# Mutating an antibody Fv against ribosomal protein bL21

The target was large ribosomal subunit protein bL21 from Chlorobaculum tepidum.

Target sequence: MQALIEISDKQYLVKAGDKIFVPKQKAAAGDVIEVKTLMQVNQADSALKAGTATIKVLEHVRDETIIVFRKKRRKRFQKRNGHRQHMTQVEVLSL

Starting Fv, with VH and VL each numbered sequentially: VH: EVQLVQSGAEVKKPGESLKISCKGSGYISLADKAGWVRQMPGKGLEWMGMILLLNLETYYSEKFKVQVTISADKSISTAYLQWSSLKASDTAMYYCARRRWTDDELTEYWGQGTLVTVSS VL: DIVMTQTPLSLSVTPGQPASISCRSSQSLVGGEGYDYLHWYLQKPGQSPQLLIYEASDRASGVPDRFSGSGSGTDFTLKISRVEAEDVGVYYCMQRVNQTRTFGQGTKVEIK

Predicted complex (target, then binder):
């Protein structure tokens, strides 16, 4: 089952077990956060339901992963983004 | 409106068992951590432990981990604190609390407290 | 275990005057980048504790802006810019760095 969830005004299409990078979260590593589900999608039939999902904070990271992605598109701009982006890796626990 | 209602005051003798409860009303989140805090008469707050409602994992203060059992029944949104054999030194006020992260906001709810008196 | 030490243990304050409470930890409370995992609580007489400040400086919902938290690492301060009669009680700092929790000893605030 997949769901569209919302974290810090951004949307992510996820399934349980997914690990994603989201904007920096205040919760500590190991904390569980309730987030809004905008819709749920199943393989046999798509059903749109609002609800909640849970995510677990894995770690707070520097934006090295984001810098590598942006480096292919904006080599000159990389320095400023590299020093200022703060991200949190989270795991989707339940949908 | 989320509210936590704890079970009533208890008067017990040393050696007796006891299980006190903390029931949540209103919206229940699986992201909630339910915790217990002891306050001995005239003393400060002591964190005892907590349980994550999602998977029932427990975490204890080293001081309390062999003295009490923390459990929950998420179908009725209730957390429990249990002693198998009370001691006079267990006389205290016991507060439950629930802690919830929603996005970047931390919300806490506290029960009214349960006074446990253990005396001969 | 992380030891939390509050000073002073007791304050008498004239209404309308500021108050300041210090909390020191035996080790750094920095858990993630830019966050210090320290909370402040108030227990009013005869009441349950209530959260005032989380993550060193963020006010909980409904907490007046006369309460502010500051500090980093091992040294933290709670300030009340103008003490009111409803602010009496015992203030506690609490750390939550490694999923364990530890309260300070408490600071009793009274009105002169």
């Amino acid at each position: 089952m997949q769901a569209l969830i919302e974290i810090s005004d951004k949307q992510y299409l996820v399934k349980a077990g997914d690990k994603i990078f989201v904007p920096k979260q205040k919760a500590a590593a190991g904390d569980v956060i309730e987030v809004k589900t905008l819709m749920q999608v199943n393989q046999a039939d798509s059903a749109l339901k609002a609800g909640t999902a849970t995510i677990k904070v894995l770690e707070h990271v520097r934006d090295e992963t984001i810098i590598v992605f942006r480096k292919k598109r904006r080599k000159r701009f990389q320095k400023r983004n590299g020093h200022r982006q703060h991200m949190t890796q989270v795991e989707v626990l339940s949908l | 409106e989320v509210q936590l209602v704890q079970s009533g005051a208890e008067v017990k003798k040393p050696g007796e068992s006891l299980k006190i409860s903390c029931k949540g009303s209103g919206y229940i989140s699986l992201a909630d951590k339910a915790g217990w805090v002891r306050q001995m008469p005239g003393k400060g707050l002591e964190w005892m432990g907590m349980i994550l409602l999602l998977n029932l994992e427990t975490y204890y203060s080293e001081k309390f981990k062999v003295q009490v059992t923390i459990s929950a029944d998420k179908s009725i949104s209730t957390a429990y604190l249990q002693w198998s054999s009370l001691k006079a030194s267990d006389t205290a006020m016991y507060y439950c609390a629930r802690r919830r992260w929603t996005d970047d906001e931390l919300t806490e709810y506290w029960g009214q407290g349960t006074l446990v008196t253990v005396s001969s | 275990d992380i030891v939390m030490t509050q000073t002073p243990l007791s304050l008498s304050v004239t209404p309308g005057q500021p108050a300041s409470i210090s909390c020191r930890s035996s080790q750094s409370l920095v858990g993630g980048e830019g966050y210090d995992y320290l909370h402040w609580y108030l227990q009013k007489p005869g009441q349950s504790p209530q959260l005032l400040i989380y993550e060193a400086s963020d006010r909980a919902s409904g907490v007046p802006d006369r309460f502010s938290g500051s500090g980093s690492g091992t040294d933290f301060t709670l300030k009340i810019s103008r003490v009111e009669a409803e602010d009496v009680g015992v203030y506690y700092c609490m750390q939550r760095v490694n999923q364990t929790r530890t309260f300070g000893q408490g600071t009793k605030v009274e009105i002169k």

All structures and changes in binding described here were computed predictions, and none was measured at the bench.

## 1. VH D103H

VH Asp103, in CDR-H3, grazed target Ser8, Ile33 and Glu34. With D103H, the modelled complex seemed about as tightly bound, and the starting design remained the baseline. Histidine brushed the same residues plus target Gln25, which lost its packing with VH Asp104. Neither side chain engaged firmly, probably explaining the tolerance.

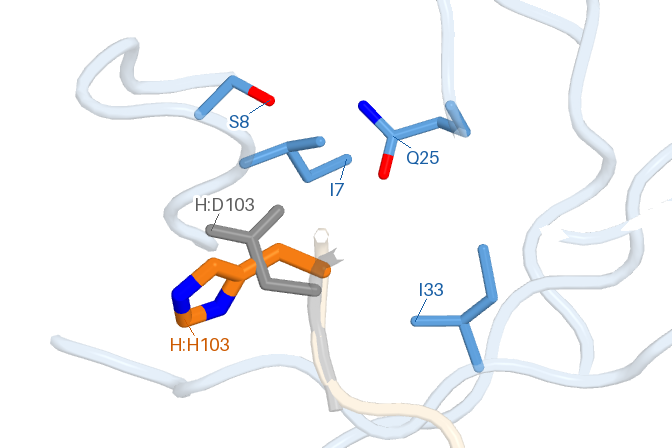
VH D103H near target Ile7, Ser8, Gln25 and Ile33, with the old side chain gray, the new one orange and target residues blue. The close-ups each come from a single predicted structure, whose polar contacts are dashed; the description keeps to bonds found in a majority of the models.

## 2. VL G32S

VL Gly32, in CDR-L1, made only glancing contact with target His60. The G32S mutant's predicted affinity was maintained, and the baseline stood. Serine packed against His60 and hydrogen-bonded to its backbone, while VL Glu33 gained a hydrogen bond to the backbone of target Arg62. Why these additions brought no benefit was unclear.

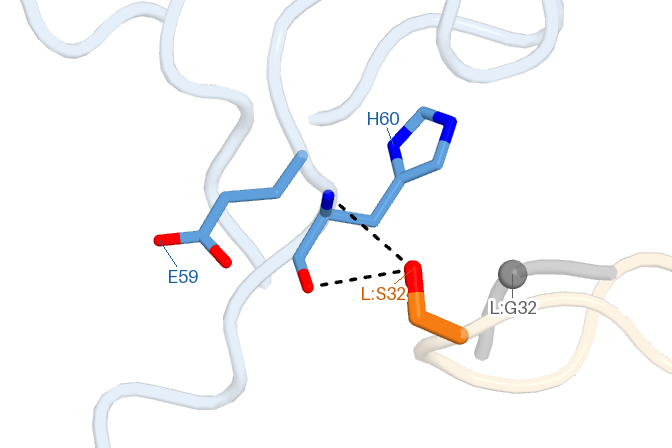
VL G32S beside target Glu59 and His60.

## 3. VH S29R

VH Ser29, in CDR-H1, hydrogen-bonded to Glu34 on a target strand. With S29R present, the binder's hold was predicted to loosen, so serine stayed. The mutant could not be placed reliably. Although arginine complements glutamate in charge, it was probably too long for a spot suited to a small hydroxyl group.

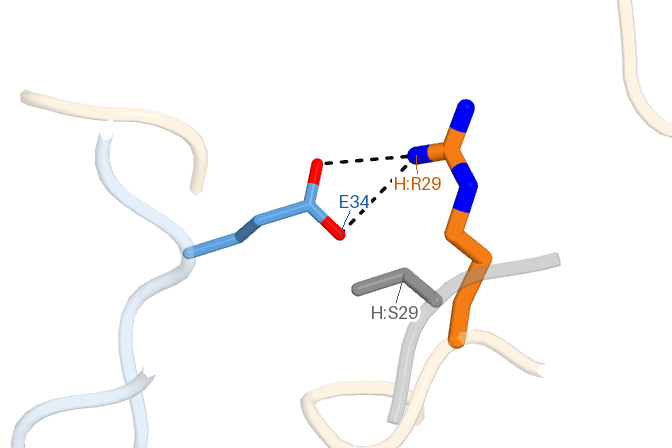
VH S29R beside target Glu34.

## 4. VL D58S

VL Asp58, in CDR-L2, formed a salt bridge with Lys26 in a target loop. With D58S, the computed complex seemed just as tightly bound, leaving the baseline unchanged. Serine hydrogen-bonded to the same lysine, suggesting that a neutral polar partner could stand in for the charge.

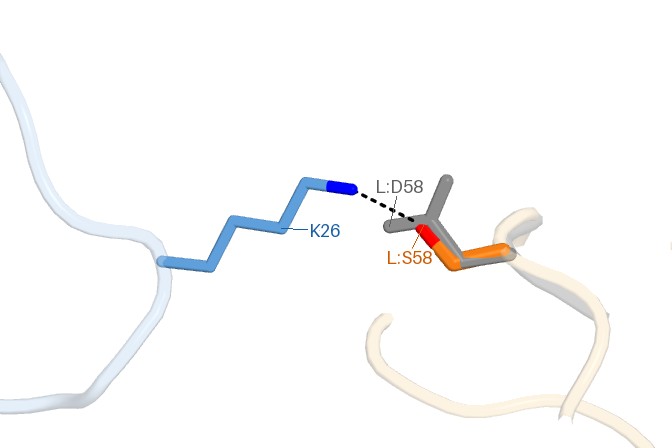
VL D58S beside target Lys26.

## 5. VL R96Y

VL Arg96, in CDR-L3, made a salt bridge with target Asp31. The R96Y mutant's predicted affinity stayed about level, and arginine was retained. Tyrosine gave up the ion pair and rested against target Ala28, so new packing may have offset the lost electrostatic attraction.

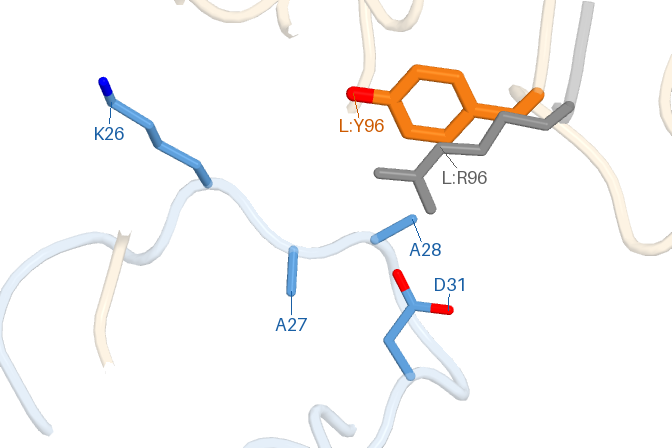
VL R96Y among target Lys26, Ala27, Ala28 and Asp31.

## 6. VH A31I

VH Ala31, in CDR-H1, sat against target Val32 and Glu34. Once A31I was introduced, the binder's hold was expected to loosen greatly, and the mutation was discarded. No dependable structure emerged. Alanine's methyl group probably fitted close to the target strand, where isoleucine, which branches right beside the backbone, would be hard to accommodate.

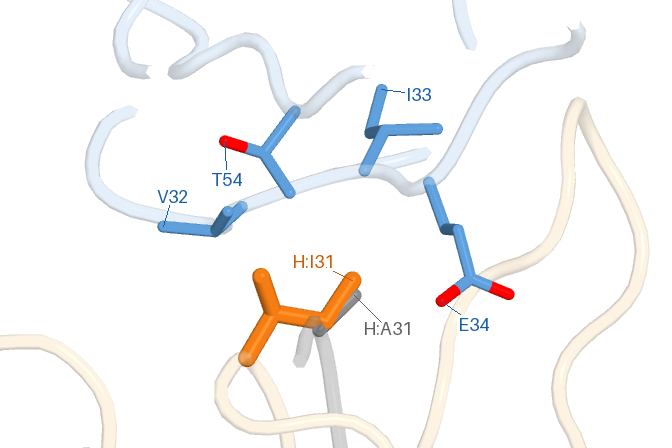
VH A31I near target Val32, Ile33, Glu34 and Thr54.

## 7. VH S29N

This mutation put an amide in place of the VH Ser29 hydroxyl that bonded to target Glu34. With S29N, the modelled complex seemed far more loosely bound, and the baseline was kept. The mutant's geometry was uncertain. Asparagine can also donate hydrogen bonds, so the loss suggested that serine's short reach mattered as well as its polarity.

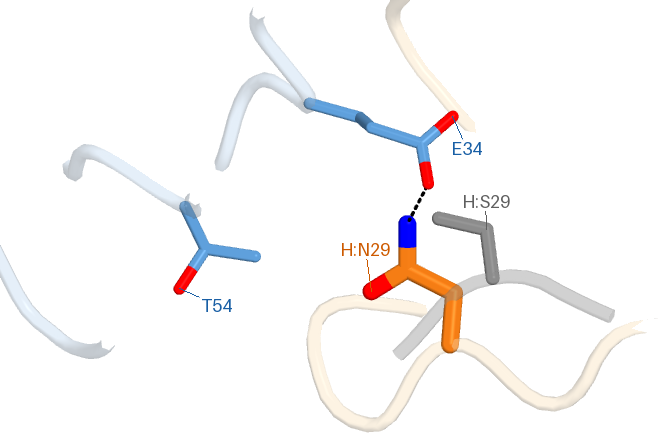
VH S29N near target Glu34 and Thr54.

## 8. VL Y54V

VL Tyr54, a framework residue, lightly touched target Lys26. The Y54V mutant's computed affinity was essentially unchanged, and the mutation was not adopted. Valine made no lasting target contact. VH Asp104 lost its contacts with target Gln25 and Lys26, while VH Asp103 gained packing against target Ile7. The aromatic ring appeared dispensable, although these shifts may have offset one another.

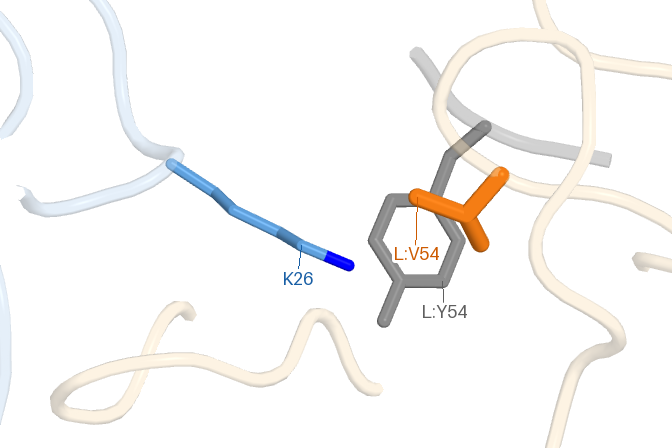
VL Y54V beside target Lys26.

## 9. VH R100K

VH Arg100, in CDR-H3, only skimmed target Glu34. With R100K in place, the binder's hold was predicted to weaken, so arginine stayed. Lysine's position could not be established. The charge was conserved, and so faint a contact did not explain the loss, though the guanidinium group may have helped to shape the binder's loop.

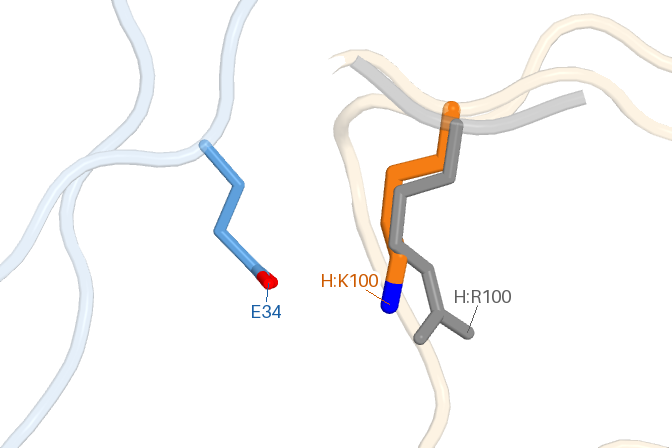
VH R100K beside target Glu34.

## 10. VL E55D

VL Glu55, in CDR-L2, packed against target Lys26. With E55D, the predicted complex seemed more loosely bound, and glutamate was retained. The model offered no trustworthy arrangement. Aspartate has the same charge but is a methylene shorter, so it may have fallen short of the lysine.

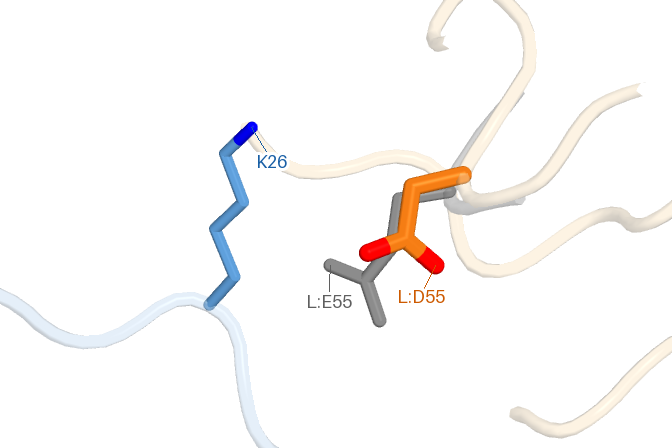
VL E55D beside target Lys26.

## 11. VH W101E

VH Trp101, in CDR-H3, lay against target Lys26, Ala27, Asp31 and Ile33. It also hydrogen-bonded to that aspartate and paired backbone to backbone with target Glu34. The W101E mutant's predicted affinity decreased sharply, and tryptophan stayed. The new contacts could not be assigned. Glutamate probably sacrificed the indole's broad packing surface while bringing a negative charge near the target's acidic residues.

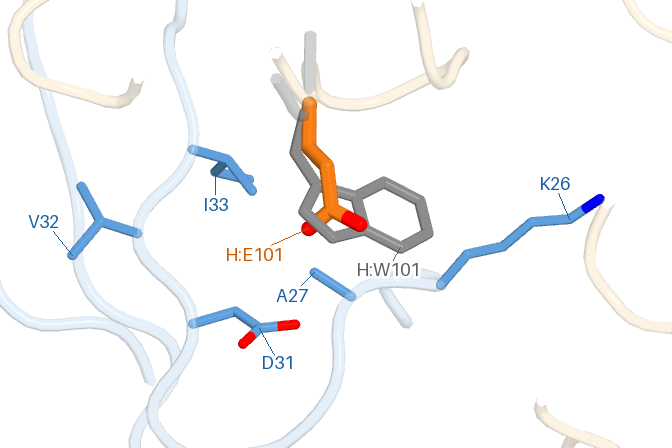
VH W101E among target Lys26, Ala27, Asp31, Val32 and Ile33.

## 12. VH T102V

VH Thr102, in CDR-H3, had marginal contact with target Ile33 and Glu34. Provided T102V was present, the binder's hold was predicted to tighten, and this mutant became the baseline. Valine packed against Glu34. It resembles threonine in shape but carries a methyl in place of the hydroxyl, which may have lowered the cost of shedding water on meeting the strand.

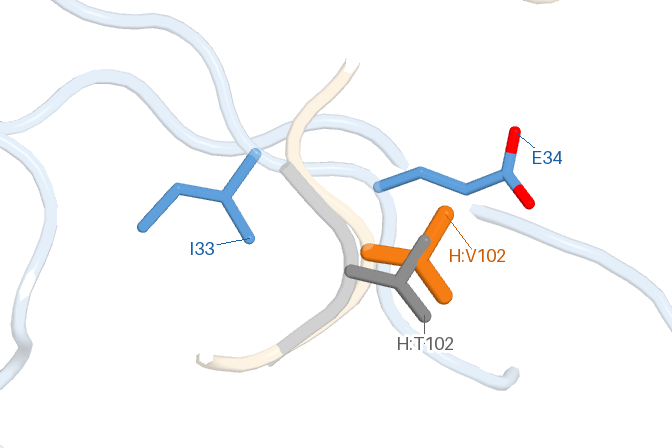
VH T102V beside target Ile33 and Glu34.

## 13. VL E33D

In the new baseline, VL Glu33 of CDR-L1 packed against target Arg62 and formed a salt bridge with it, while its own backbone hydrogen-bonded to target Lys24. With E33D, the modelled complex seemed much more loosely bound, and the mutation was dropped. No reliable placement was found. The shorter acid may have been unable to reach Arg62 while its backbone stayed by Lys24.

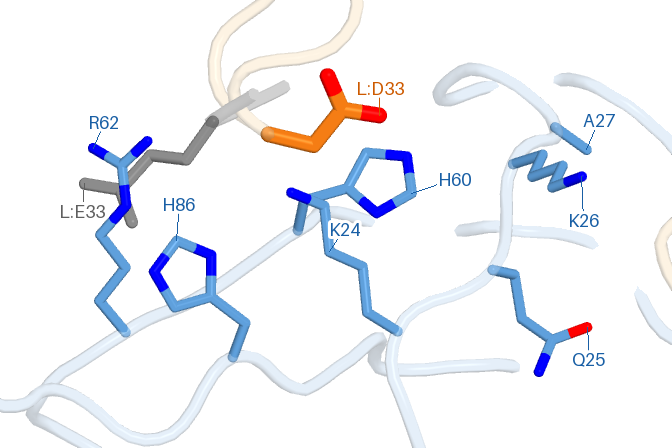
VL E33D with nearby target residues, including Lys24, His60, Arg62 and His86.

## 14. VH L52F

VH Leu52, in CDR-H2, made hydrophobic contact with target Val32. The L52F mutant's computed affinity decreased, so leucine remained. Phenylalanine lost that contact and merely brushed target Gly30, although VH Lys33 gained packing against target Asp31. The rigid ring apparently fitted the valine less well than leucine had.

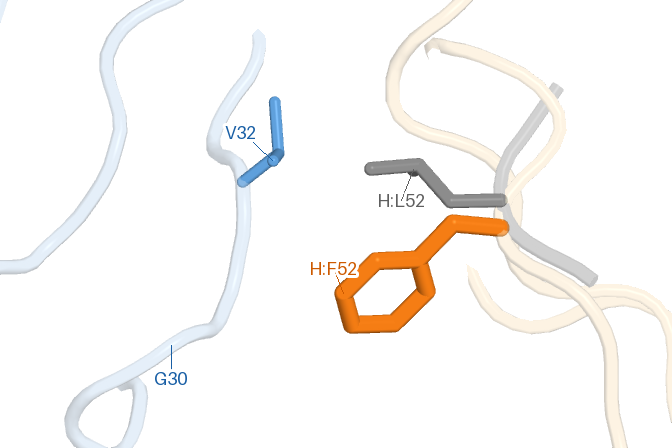
VH L52F near target Gly30 and Val32.

## 15. VH A31Y

In the T102V baseline, VH Ala31 nestled against target Val32, Ile33 and Glu34. With A31Y present, the binder's hold was expected to loosen, and alanine was kept.

Tyrosine packed against target Val32, Thr54 and Leu93, and VH Arg100 gained packing and a salt bridge with target Glu34. However, VH Ser29 lost its hydrogen bond to Glu34, and VH Leu52 and Leu54 came off target Val32 and Leu93, respectively. As with isoleucine, extra bulk probably disturbed the close fit to the strand.

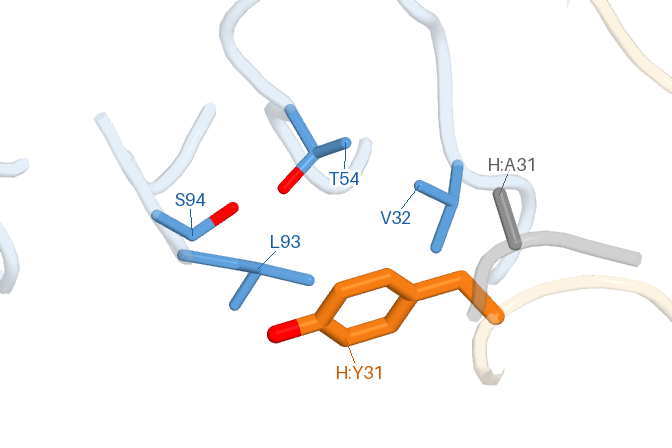
VH A31Y near target Val32, Thr54, Leu93 and Ser94, with the old binder laid onto the new pose.

## 16. VH S29N

S29N was now tested alongside T102V, in a baseline where VH Ser29 still hydrogen-bonded to target Glu34. With S29N, the computed complex seemed more loosely bound, and serine again stayed. Asparagine found no stable partner on the target. VH Ala31 lost its packing with target Ile33 and Glu34, as did VL Tyr35 with target Gln25. The larger side chain may have nudged the VH loop away from the strand.

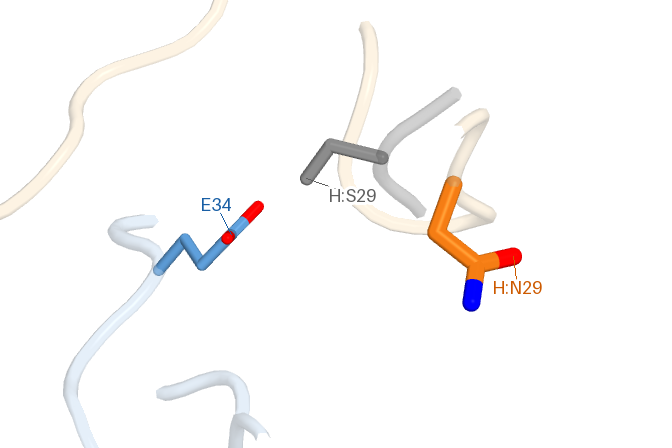
VH S29N next to target Glu34.

## 17. VL G31E

VL Gly31, in CDR-L1, had no persistent contact with the target. The G31E mutant's predicted affinity increased, and the mutation joined VH T102V in the baseline. Glutamate only grazed target Ala28 and Ala29. Nearby, the backbone of VL Gly34 gained a hydrogen bond to target Lys24, while VL Tyr35 lost its packing with target Gln25. The benefit may have been indirect, since replacing a flexible glycine can settle a loop.

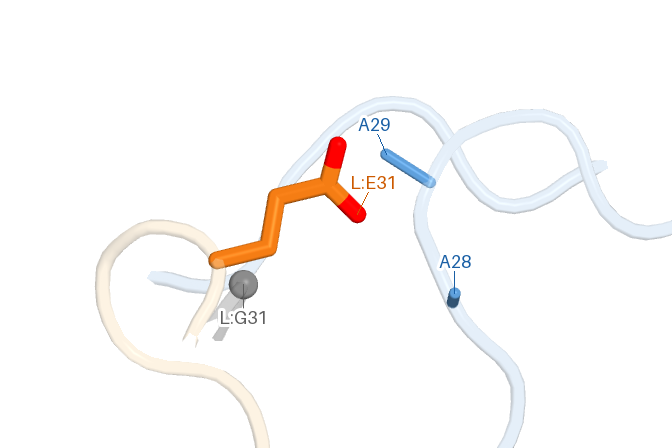
VL G31E near target Ala28 and Ala29.

## The final design and what the target favored

The best design carried VH T102V and VL G31E. It was predicted to bind far better than the starting Fv, with moderate confidence in the modelled interface.

Final sequence: VH: EVQLVQSGAEVKKPGESLKISCKGSGYISLADKAGWVRQMPGKGLEWMGMILLLNLETYYSEKFKVQVTISADKSISTAYLQWSSLKASDTAMYYCARRRWVDDELTEYWGQGTLVTVSS VL: DIVMTQTPLSLSVTPGQPASISCRSSQSLVEGEGYDYLHWYLQKPGQSPQLLIYEASDRASGVPDRFSGSGSGTDFTLKISRVEAEDVGVYYCMQRVNQTRTFGQGTKVEIK

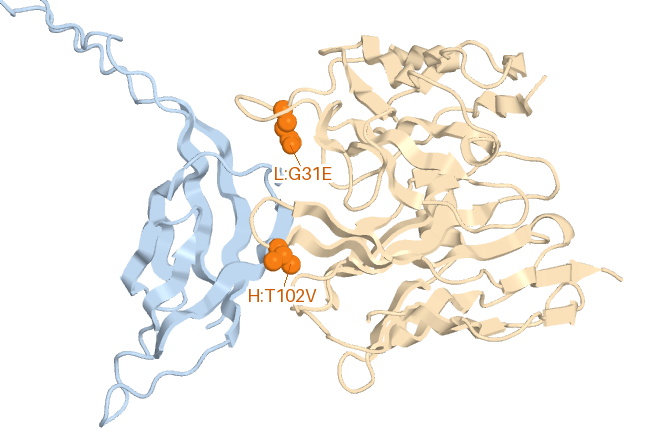
The whole final complex, with the target pale blue, the binder pale orange and the side chains that differ from the start as orange spheres.

The predictions favored a close fit along the target strand from Gly30 to Glu34. VH Trp101 supplied a large aromatic surface there, and the backbones of VH Trp101 and Asp103 paired with that of target Glu34. Around them, the preferred side chains were a small hydroxyl at VH 29, a small nonpolar group at VH 31, leucine over phenylalanine at VH 52 and valine over threonine at VH 102. VH Tyr27, Lys33 and Leu54 also contacted the target but were never varied.

Toward the target's basic residues, the predictions favored acids with enough reach: VL Glu33 for target Arg62 and VL Glu55 for target Lys26. Glutamate was also preferred to glycine at VL 31, and arginine to lysine at VH 100, despite little direct contact. VH 103 and VL 32, 54, 58 and 96 each tolerated the substitution tried, even where it removed a salt bridge.

The changes to avoid, according to the predictions, were adding bulk at VH 29, 31 or 52, shortening the glutamates at VL 33 or 55, and replacing the tryptophan at VH 101 with an acid.